# Editing a nanobody against a KTSC domain-containing protein

Target, a KTSC domain-containing protein from Alphaproteobacteria (possibly one domain of it): MTYVQSSALEQVSYDSDAQTLVATFRDSGRTYVYDDVPMEVYDGLLFADSLGAYFNTHIRDRFLYREI

Starting nanobody, numbered sequentially like the target: EVQLQASGGGLVQAGGSLRLSCAASGRSFSDYATAWFRQAPGKEREFVTAIGLSGSYSSYTDSVKGRFTISRDNAKNTVYLEMNSLKPEDTAVYYCATFRASSRFRTRTESTYDYWGQGTQVTVSS

In silico complex, binder last:
């Protein structure tokens, strides 16, 4: 059985003053910075049952971002 | 560095109430998720409750749901645990712990937390 989770998060950090979320994805190893992410959105990710599902629904295409 | 001070413990009769405080110094709490853990004599330390950065999200172990309430006041760098309807089995040393919001999404797991306060004793007499 092949495990595939293309949106799986390896690492996330959040700065509430800057409202920036930094995410590294497990399968690509790529890191992105998301701008203007409200604290409540990050809290939702922290407590989500499925981190990938929450990220895809509430973050992935909702905020400006750049690869770093 | 974050330094945490847990306080508010004491001796209380079953059915009574206590409010614990976890005060942070050195840094603002606004980037930190905070939890309470407890350790009864002879037992492993266990998760009690956790609260997110904004205070809008929290979780509780099943045995305290409906009786305990976690809250935070970021202006005072303090997290509170209001414990109502206390039972003798709630007797334990209560530890607050925190971690900077990062890749650690297992809010119920001890190893997620970087900074730990000294415990405060809660004793519930029957």
């Amino acid at each position: 059985m092949t495990y595939v989770q293309s949106s799986a998060l390896e690492q996330v950090s959040y700065d509430s003053d800057a409202q920036t979320l930094v995410a590294t994805f497990r399968d690509s190893g790529r890191t992105y910075v998301y701008d203007d992410v409200p604290m409540e959105v990050y809290d939702g990710l922290l407590f989500a049952d499925s981190l990938g599902a929450y990220f895809n629904t509430h973050i992935r295409d909702r905020f400006l971002y750049r690869e770093i | 560095e974050v330094q945490l001070q847990a306080s508010g413990g004491g001796l209380v009769q079953a059915g009574g109430s206590l409010r614990l405080s976890c005060a942070a110094s050195g840094r603002s709490f606004s980037d930190y998720a905070t939890a309470w853990f407890r350790q009864a004599p002879g037992k492993e330390r266990e998760f009690v409750t956790a609260i997110g950065l904004s205070g809008s999200y929290s979780s509780y172990t099943d045995s305290v749901k409906g009786r305990f309430t976690i809250s935070r006041d970021n202006a005072k760098n303090t997290v509170y645990l209001e414990m109502n309807s206390l039972k003798p089995e709630d007797t334990a040393v209560y530890y607050c712990a925190t971690f900077r919001a990062s890749s650690r999404f297992r809010t119920r797991t001890e190893s997620t937390y970087d900074y730990w306060g000294q415990g405060t004793q809660v004793t519930v007499s029957s």

All structures and binding effects described here were computed, and none has been tested by experiment.

## The binder's CDR loops

Round 1 changed leucine 53 to arginine in the binder's CDR2, and the predicted effect on binding was unfavorable. Neither version settled into a reliable pose, so contacts could not explain the difference. The starting sequence remained the working design.

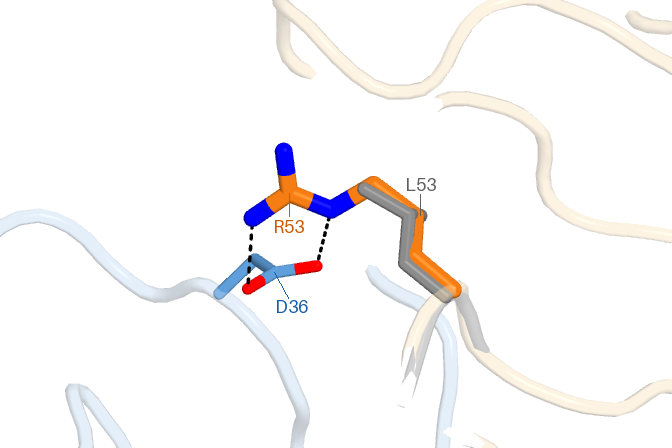
Leucine 53 to arginine with target Asp36, the old binder laid onto the new pose; close-ups show the old side chain gray, the new one orange and target residues blue. Only one of the repeated predictions is pictured each time, with dashes for its possible hydrogen bonds; some don't hold up in repeat predictions, and the text doesn't count them.

Round 2 changed serine 30 to lysine in CDR1 and serine 102 to aspartate in CDR3. Against the working design, the predicted effect was a large improvement. A well-defined complex emerged, with Lys30 hydrogen-bonded to Ser16 in a target loop and forming a salt bridge with neighboring Asp17. Asp102 paired backbone to backbone with Tyr14 on a target strand. Either edit might have anchored the binder, and both were carried forward.

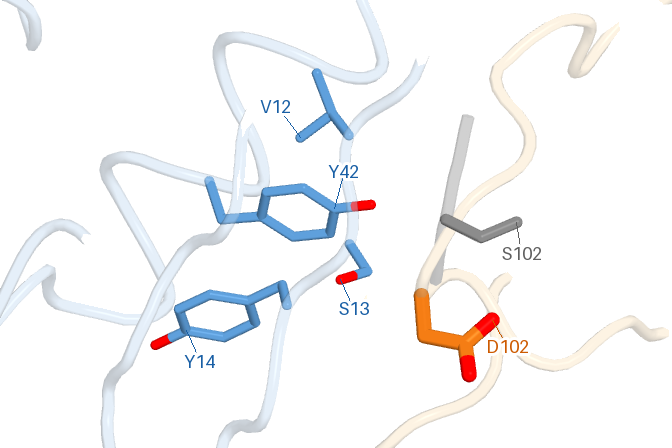
Serine 102 to aspartate, with target Val12, Ser13, Tyr14 and Tyr42.

Round 3 changed aspartate 31 to valine in CDR1 and serine 59 to tryptophan in CDR2, which was predicted to weaken binding greatly. Asp31 had hydrogen-bonded to target Ser16, and Ser59 had rested against target Phe47; the variant had no dependable pose. Valine's side chain cannot hydrogen-bond and tryptophan may have been too bulky, but the two effects could not be separated.

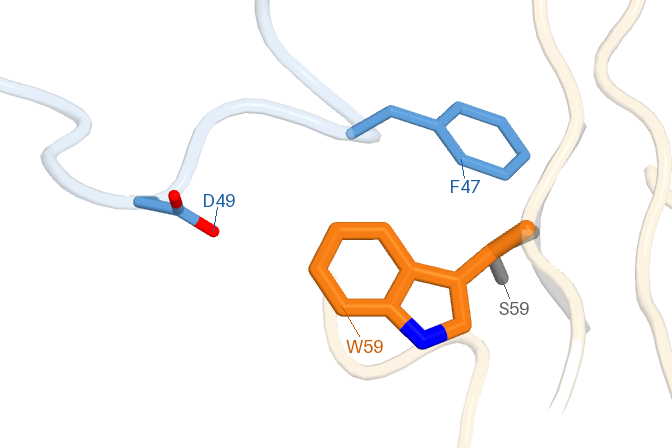
Serine 59 to tryptophan, with target Phe47 and Asp49.

## The hydrophobic surface and its borders

Round 4 changed serine 58 to asparagine in CDR2 and phenylalanine 105 to asparagine in CDR3. The computed effect on binding was unfavorable. Position 58 only grazed target Phe47 before and after. Phe105, however, had lain against a largely hydrophobic patch of target Val12, Tyr42, Leu45, Leu46 and Leu51, of which Asn105 reached only Leu46 and Leu51. Binder Leu53 also lost contact with Leu46. Poorer coverage of the patch was a plausible cause.

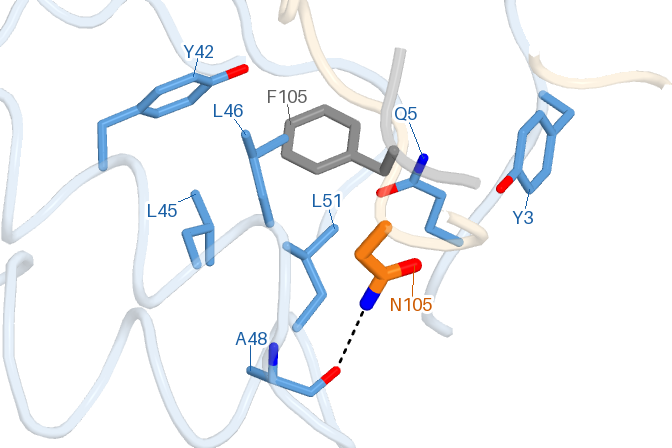
Phenylalanine 105 to asparagine, with target residues including Tyr42, Leu45, Leu46 and Leu51.

Round 5 changed serine 103 to threonine in CDR3, and predicted binding fell below that of the working design. Ser103 had packed against target Ser13, whereas Thr103 merely brushed Val12. The backbone bond from Asp102 to target Tyr14 disappeared, as did the packing of binder Ser54 against target Glu40. The added methyl group may have disturbed the loop's fit along the strand.

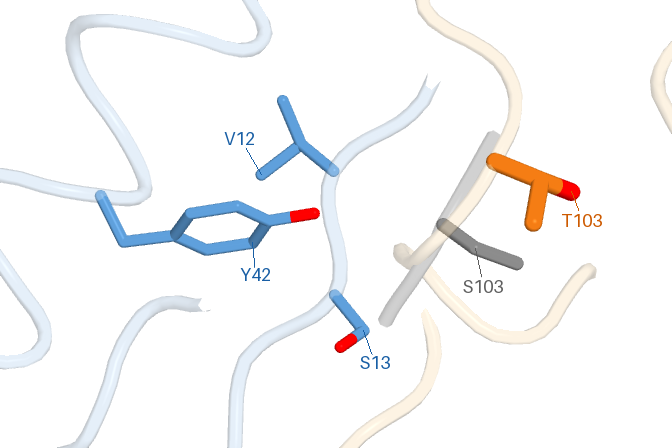
Serine 103 to threonine, with target Val12, Ser13 and Tyr42.

Round 6 changed serine 58 to tyrosine and was predicted to weaken binding severely. Serine had made only glancing contact with target Phe47, yet with tyrosine no reliable pose remained. The ring may have crowded the interface or reshaped CDR2, though that faint contact explained little.

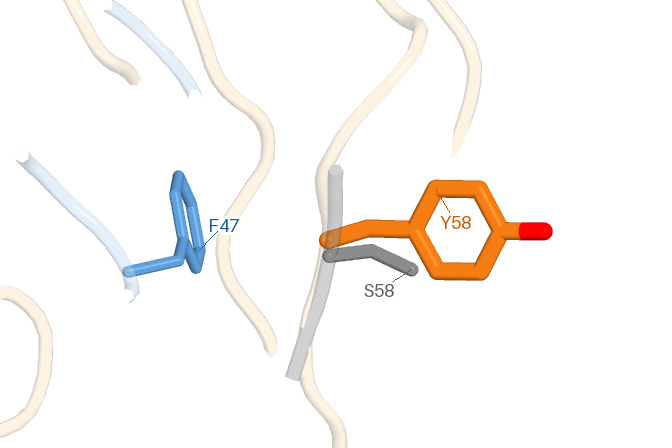
Serine 58 to tyrosine, with target Phe47.

Round 7 changed serine 56 to asparagine in CDR2, with an unfavorable predicted effect. Both residues only skimmed Glu40 and Asp43 on the target helix. The amide gained nothing there, while binder Leu53 lost its packing against target Leu46, suggesting a small shift of the loop.

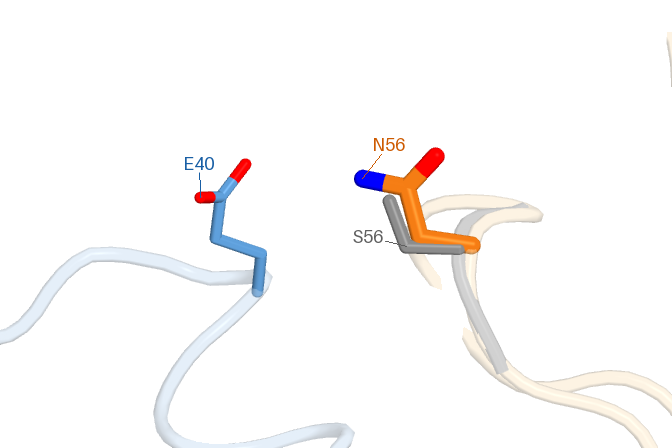
Serine 56 to asparagine, with target Glu40.

Round 8 changed serine 58 to threonine and, in CDR3, alanine 101 to valine. Relative to the working design, the result was a large reduction in predicted binding. Ser58 had been peripheral, but Ala101 had packed against target Leu46 and made a backbone hydrogen bond to Tyr42. The variant could not be placed with confidence. Both new side chains branch close to the backbone, and either might have fitted poorly.

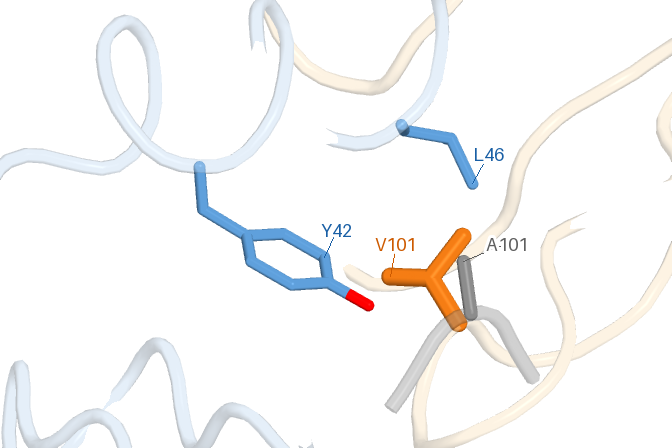
Alanine 101 to valine, with target Tyr42 and Leu46.

Round 9 changed phenylalanine 105 to valine, which sharply weakened modeled binding. The ring had spanned the patch from target Val12 to Leu51, and without it the pose became uncertain. Hydrophobic character alone seemed insufficient: at this stage, position 105 probably also needed reach.

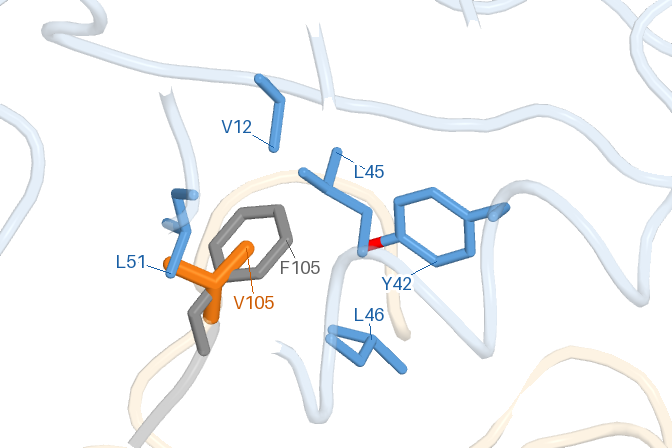
Phenylalanine 105 to valine, with target Val12, Tyr42, Leu45, Leu46 and Leu51.

Round 10 changed serine 56 to glycine and returned aspartate 102 to serine. The predicted effect was strongly unfavorable, and no convincing pose was found. Ser56 had scarcely met the target, whereas Asp102 had paired with target Tyr14. Because that bond used backbone atoms, aspartate may have helped by shaping the loop, although glycine's flexibility could also have caused the loss.

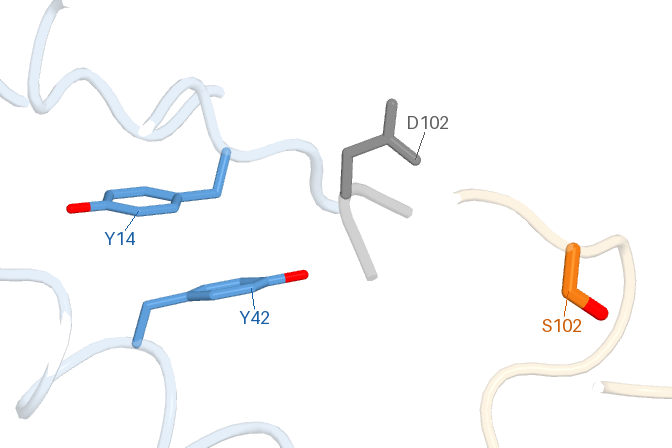
Aspartate 102 to serine, with target Tyr14 and Tyr42, the variant laid onto the earlier design's pose.

## CDR2 along the target helix

Round 11 changed serine 54 to threonine, and predicted binding improved on the working design. Ser54 had packed against target Met39 and Glu40 and hydrogen-bonded to Asp43 through both backbone and side chain. Thr54 preserved all of this and also packed against Asp43. It probably filled spare room with its methyl group while retaining the useful hydroxyl. The edit was carried forward.

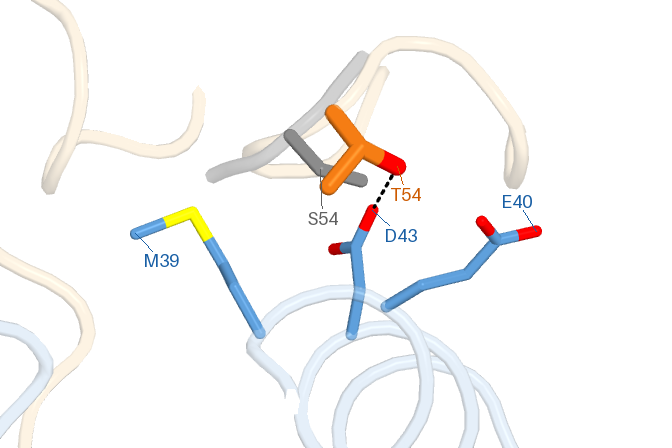
Serine 54 to threonine, with target Met39, Glu40 and Asp43.

Round 12 changed serine 56 to glutamine and phenylalanine 105 to valine, a pair predicted to weaken binding greatly. Ser56 had by then gained a hydrogen bond to target Glu40, but Gln56 only brushed Asp43. Val105 kept Leu46 and Leu51 while losing the rest of the hydrophobic patch. Binder Leu53 also parted from target Tyr42, and Ser103 from target Ser13. The valine's poor coverage was consistent with round 9, although glutamine may have contributed.

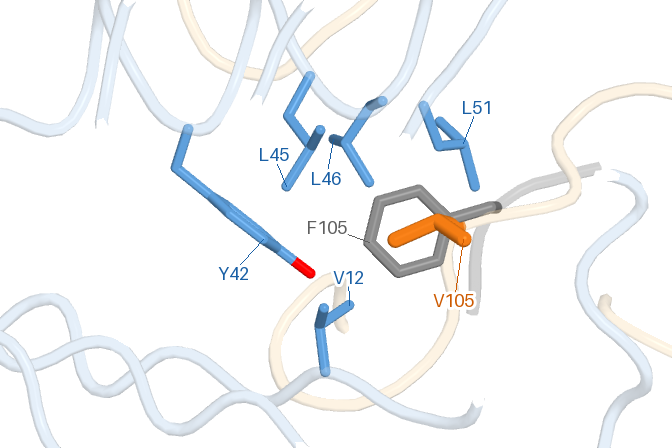
Phenylalanine 105 to valine, with target Val12, Tyr42, Leu45, Leu46 and Leu51.

## CDR3 between strand and helix

Round 13 again changed serine 103 to threonine, now with Thr54 present. The computed effect on binding was unfavorable. Both residues packed against target Ser13, so the contacts did not account for this repeated preference for serine.

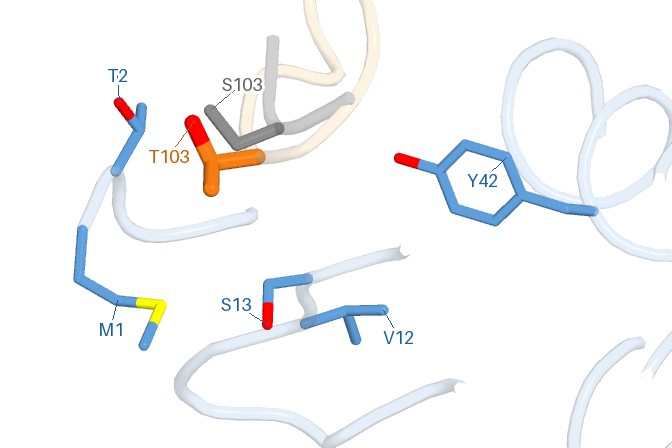
Serine 103 to threonine, with target residues including Val12, Ser13 and Tyr42.

Round 14 changed arginine 104 to tyrosine in CDR3. Compared with the working design, the predicted effect was an improvement. Arg104 had hardly reached target Leu46, whereas Tyr104 packed against Val12, Leu46 and Leu51. It also paired backbone to backbone with Val12 and made a backbone hydrogen bond to Tyr42. Meanwhile, binder Phe105 withdrew from Val12 and Tyr42, and Ser103 from Ser13. The loop appeared to have rearranged, handing the hydrophobic patch to the new ring. Tyr104 was kept.

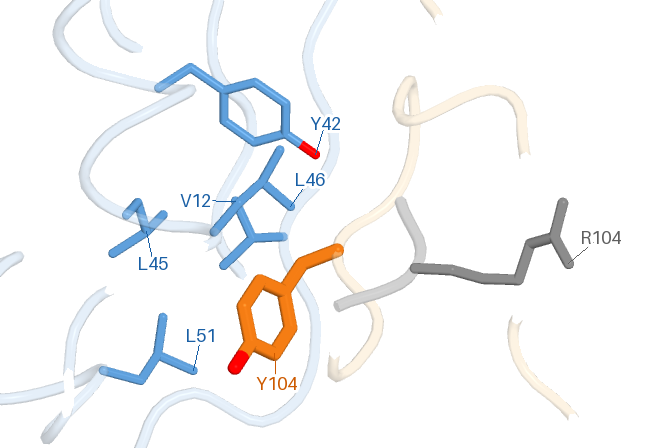
Arginine 104 to tyrosine, with target Val12, Tyr42, Leu45, Leu46 and Leu51.

Round 15 changed threonine 54 to arginine and tyrosine 104 to phenylalanine, and was predicted to weaken binding severely. Thr54 had been hydrogen-bonded to target Glu40 and Asp43, and Tyr104 had covered the patch; the variant lacked a trustworthy pose. Arginine may have been too long for the snug site despite its complementary charge. With both edits present, the importance of the tyrosine hydroxyl remained unknown.

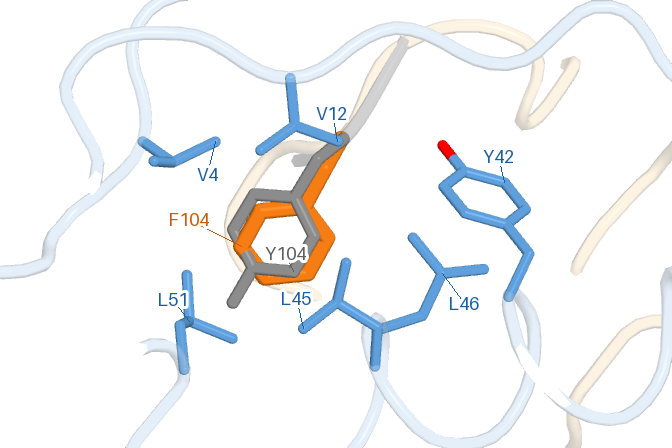
Tyrosine 104 to phenylalanine, with target Val4, Val12, Tyr42, Leu45, Leu46 and Leu51.

## The helix face and CDR3's flank

Round 16 changed serine 56 to lysine and phenylalanine 105 to arginine. The predicted effect on binding was favorable. Lys56 replaced serine's hydrogen bond to target Glu40 with packing and a salt bridge, while Thr54 gave up its own hydrogen bond to Glu40. Position 105 only grazed target Leu46 before and after, so its ring had probably become dispensable once Tyr104 covered the patch. The salt bridge was a likely source of the gain, though it was not isolated. Both edits were carried forward.

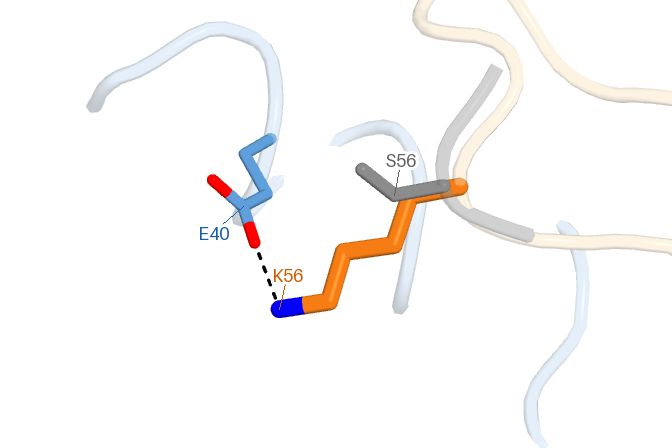
Serine 56 to lysine, with target Glu40.

Round 17 changed leucine 53 to methionine and, in CDR3, arginine 106 to threonine. Measured against the working design's prediction, the effect was about neutral. Met53 retained leucine's packing against target Met39, Tyr42 and Asp43 and its backbone hydrogen bond to Asp43, but lost Leu46. Position 106 had no consistent target contact in either form, and binder Lys30 lost its hydrogen bond to target Ser16. Neither edit was kept.

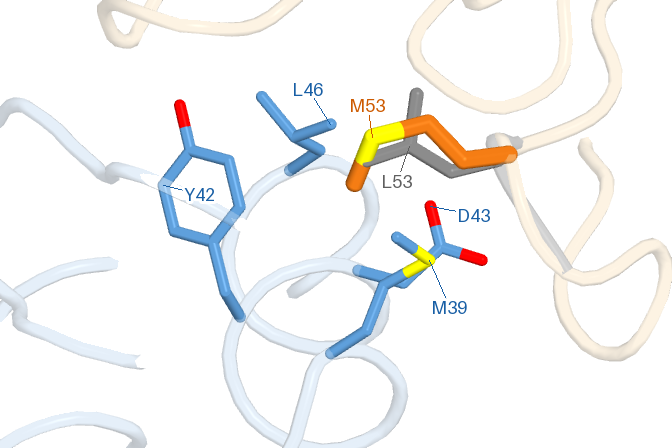
Leucine 53 to methionine, with target Met39, Tyr42, Asp43 and Leu46.

## The whole interface

The best design came from round 16 and carried Lys30, Thr54, Lys56, Asp102, Tyr104 and Arg105. It had a confidently modeled interface and was predicted to bind far better than the start.

Final sequence: EVQLQASGGGLVQAGGSLRLSCAASGRSFKDYATAWFRQAPGKEREFVTAIGLTGKYSSYTDSVKGRFTISRDNAKNTVYLEMNSLKPEDTAVYYCATFRADSYRRTRTESTYDYWGQGTQVTVSS

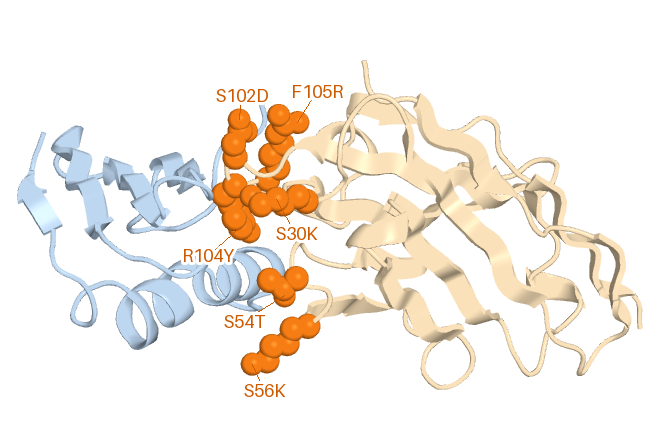
The final complex, with the target pale blue, the binder pale orange and side chains that differ from the start as orange spheres.

The predictions favored an aromatic side chain over the target's Val12, Leu46 and Leu51, supplied by binder Tyr104. Until that residue arrived, designs that shrank Phe105 fared worse. Around the ring, they favored a CDR3 whose backbone could hydrogen-bond to target Val12, Tyr14 and Tyr42, with Ala101, Asp102 and Ser103 in place.

Along the target helix, the favored binder offered a hydrophobic residue at 53, a compact hydroxyl-bearing threonine at 54 for Asp43, and lysine at 56 for Glu40. Binder Ala50, Tyr57, Ser59 and Thr107 packed around target Phe47. At the target's Ser16 and Asp17 loop, the preferred design offered Lys30 and Asp31 as polar partners.

The predictions argued against threonine at 103, asparagine at 56, tyrosine at 58 and leaving the hydrophobic patch poorly covered. Larger residues at 59 and 101, and arginine at 54, were also suspect, though each was tried only alongside another edit.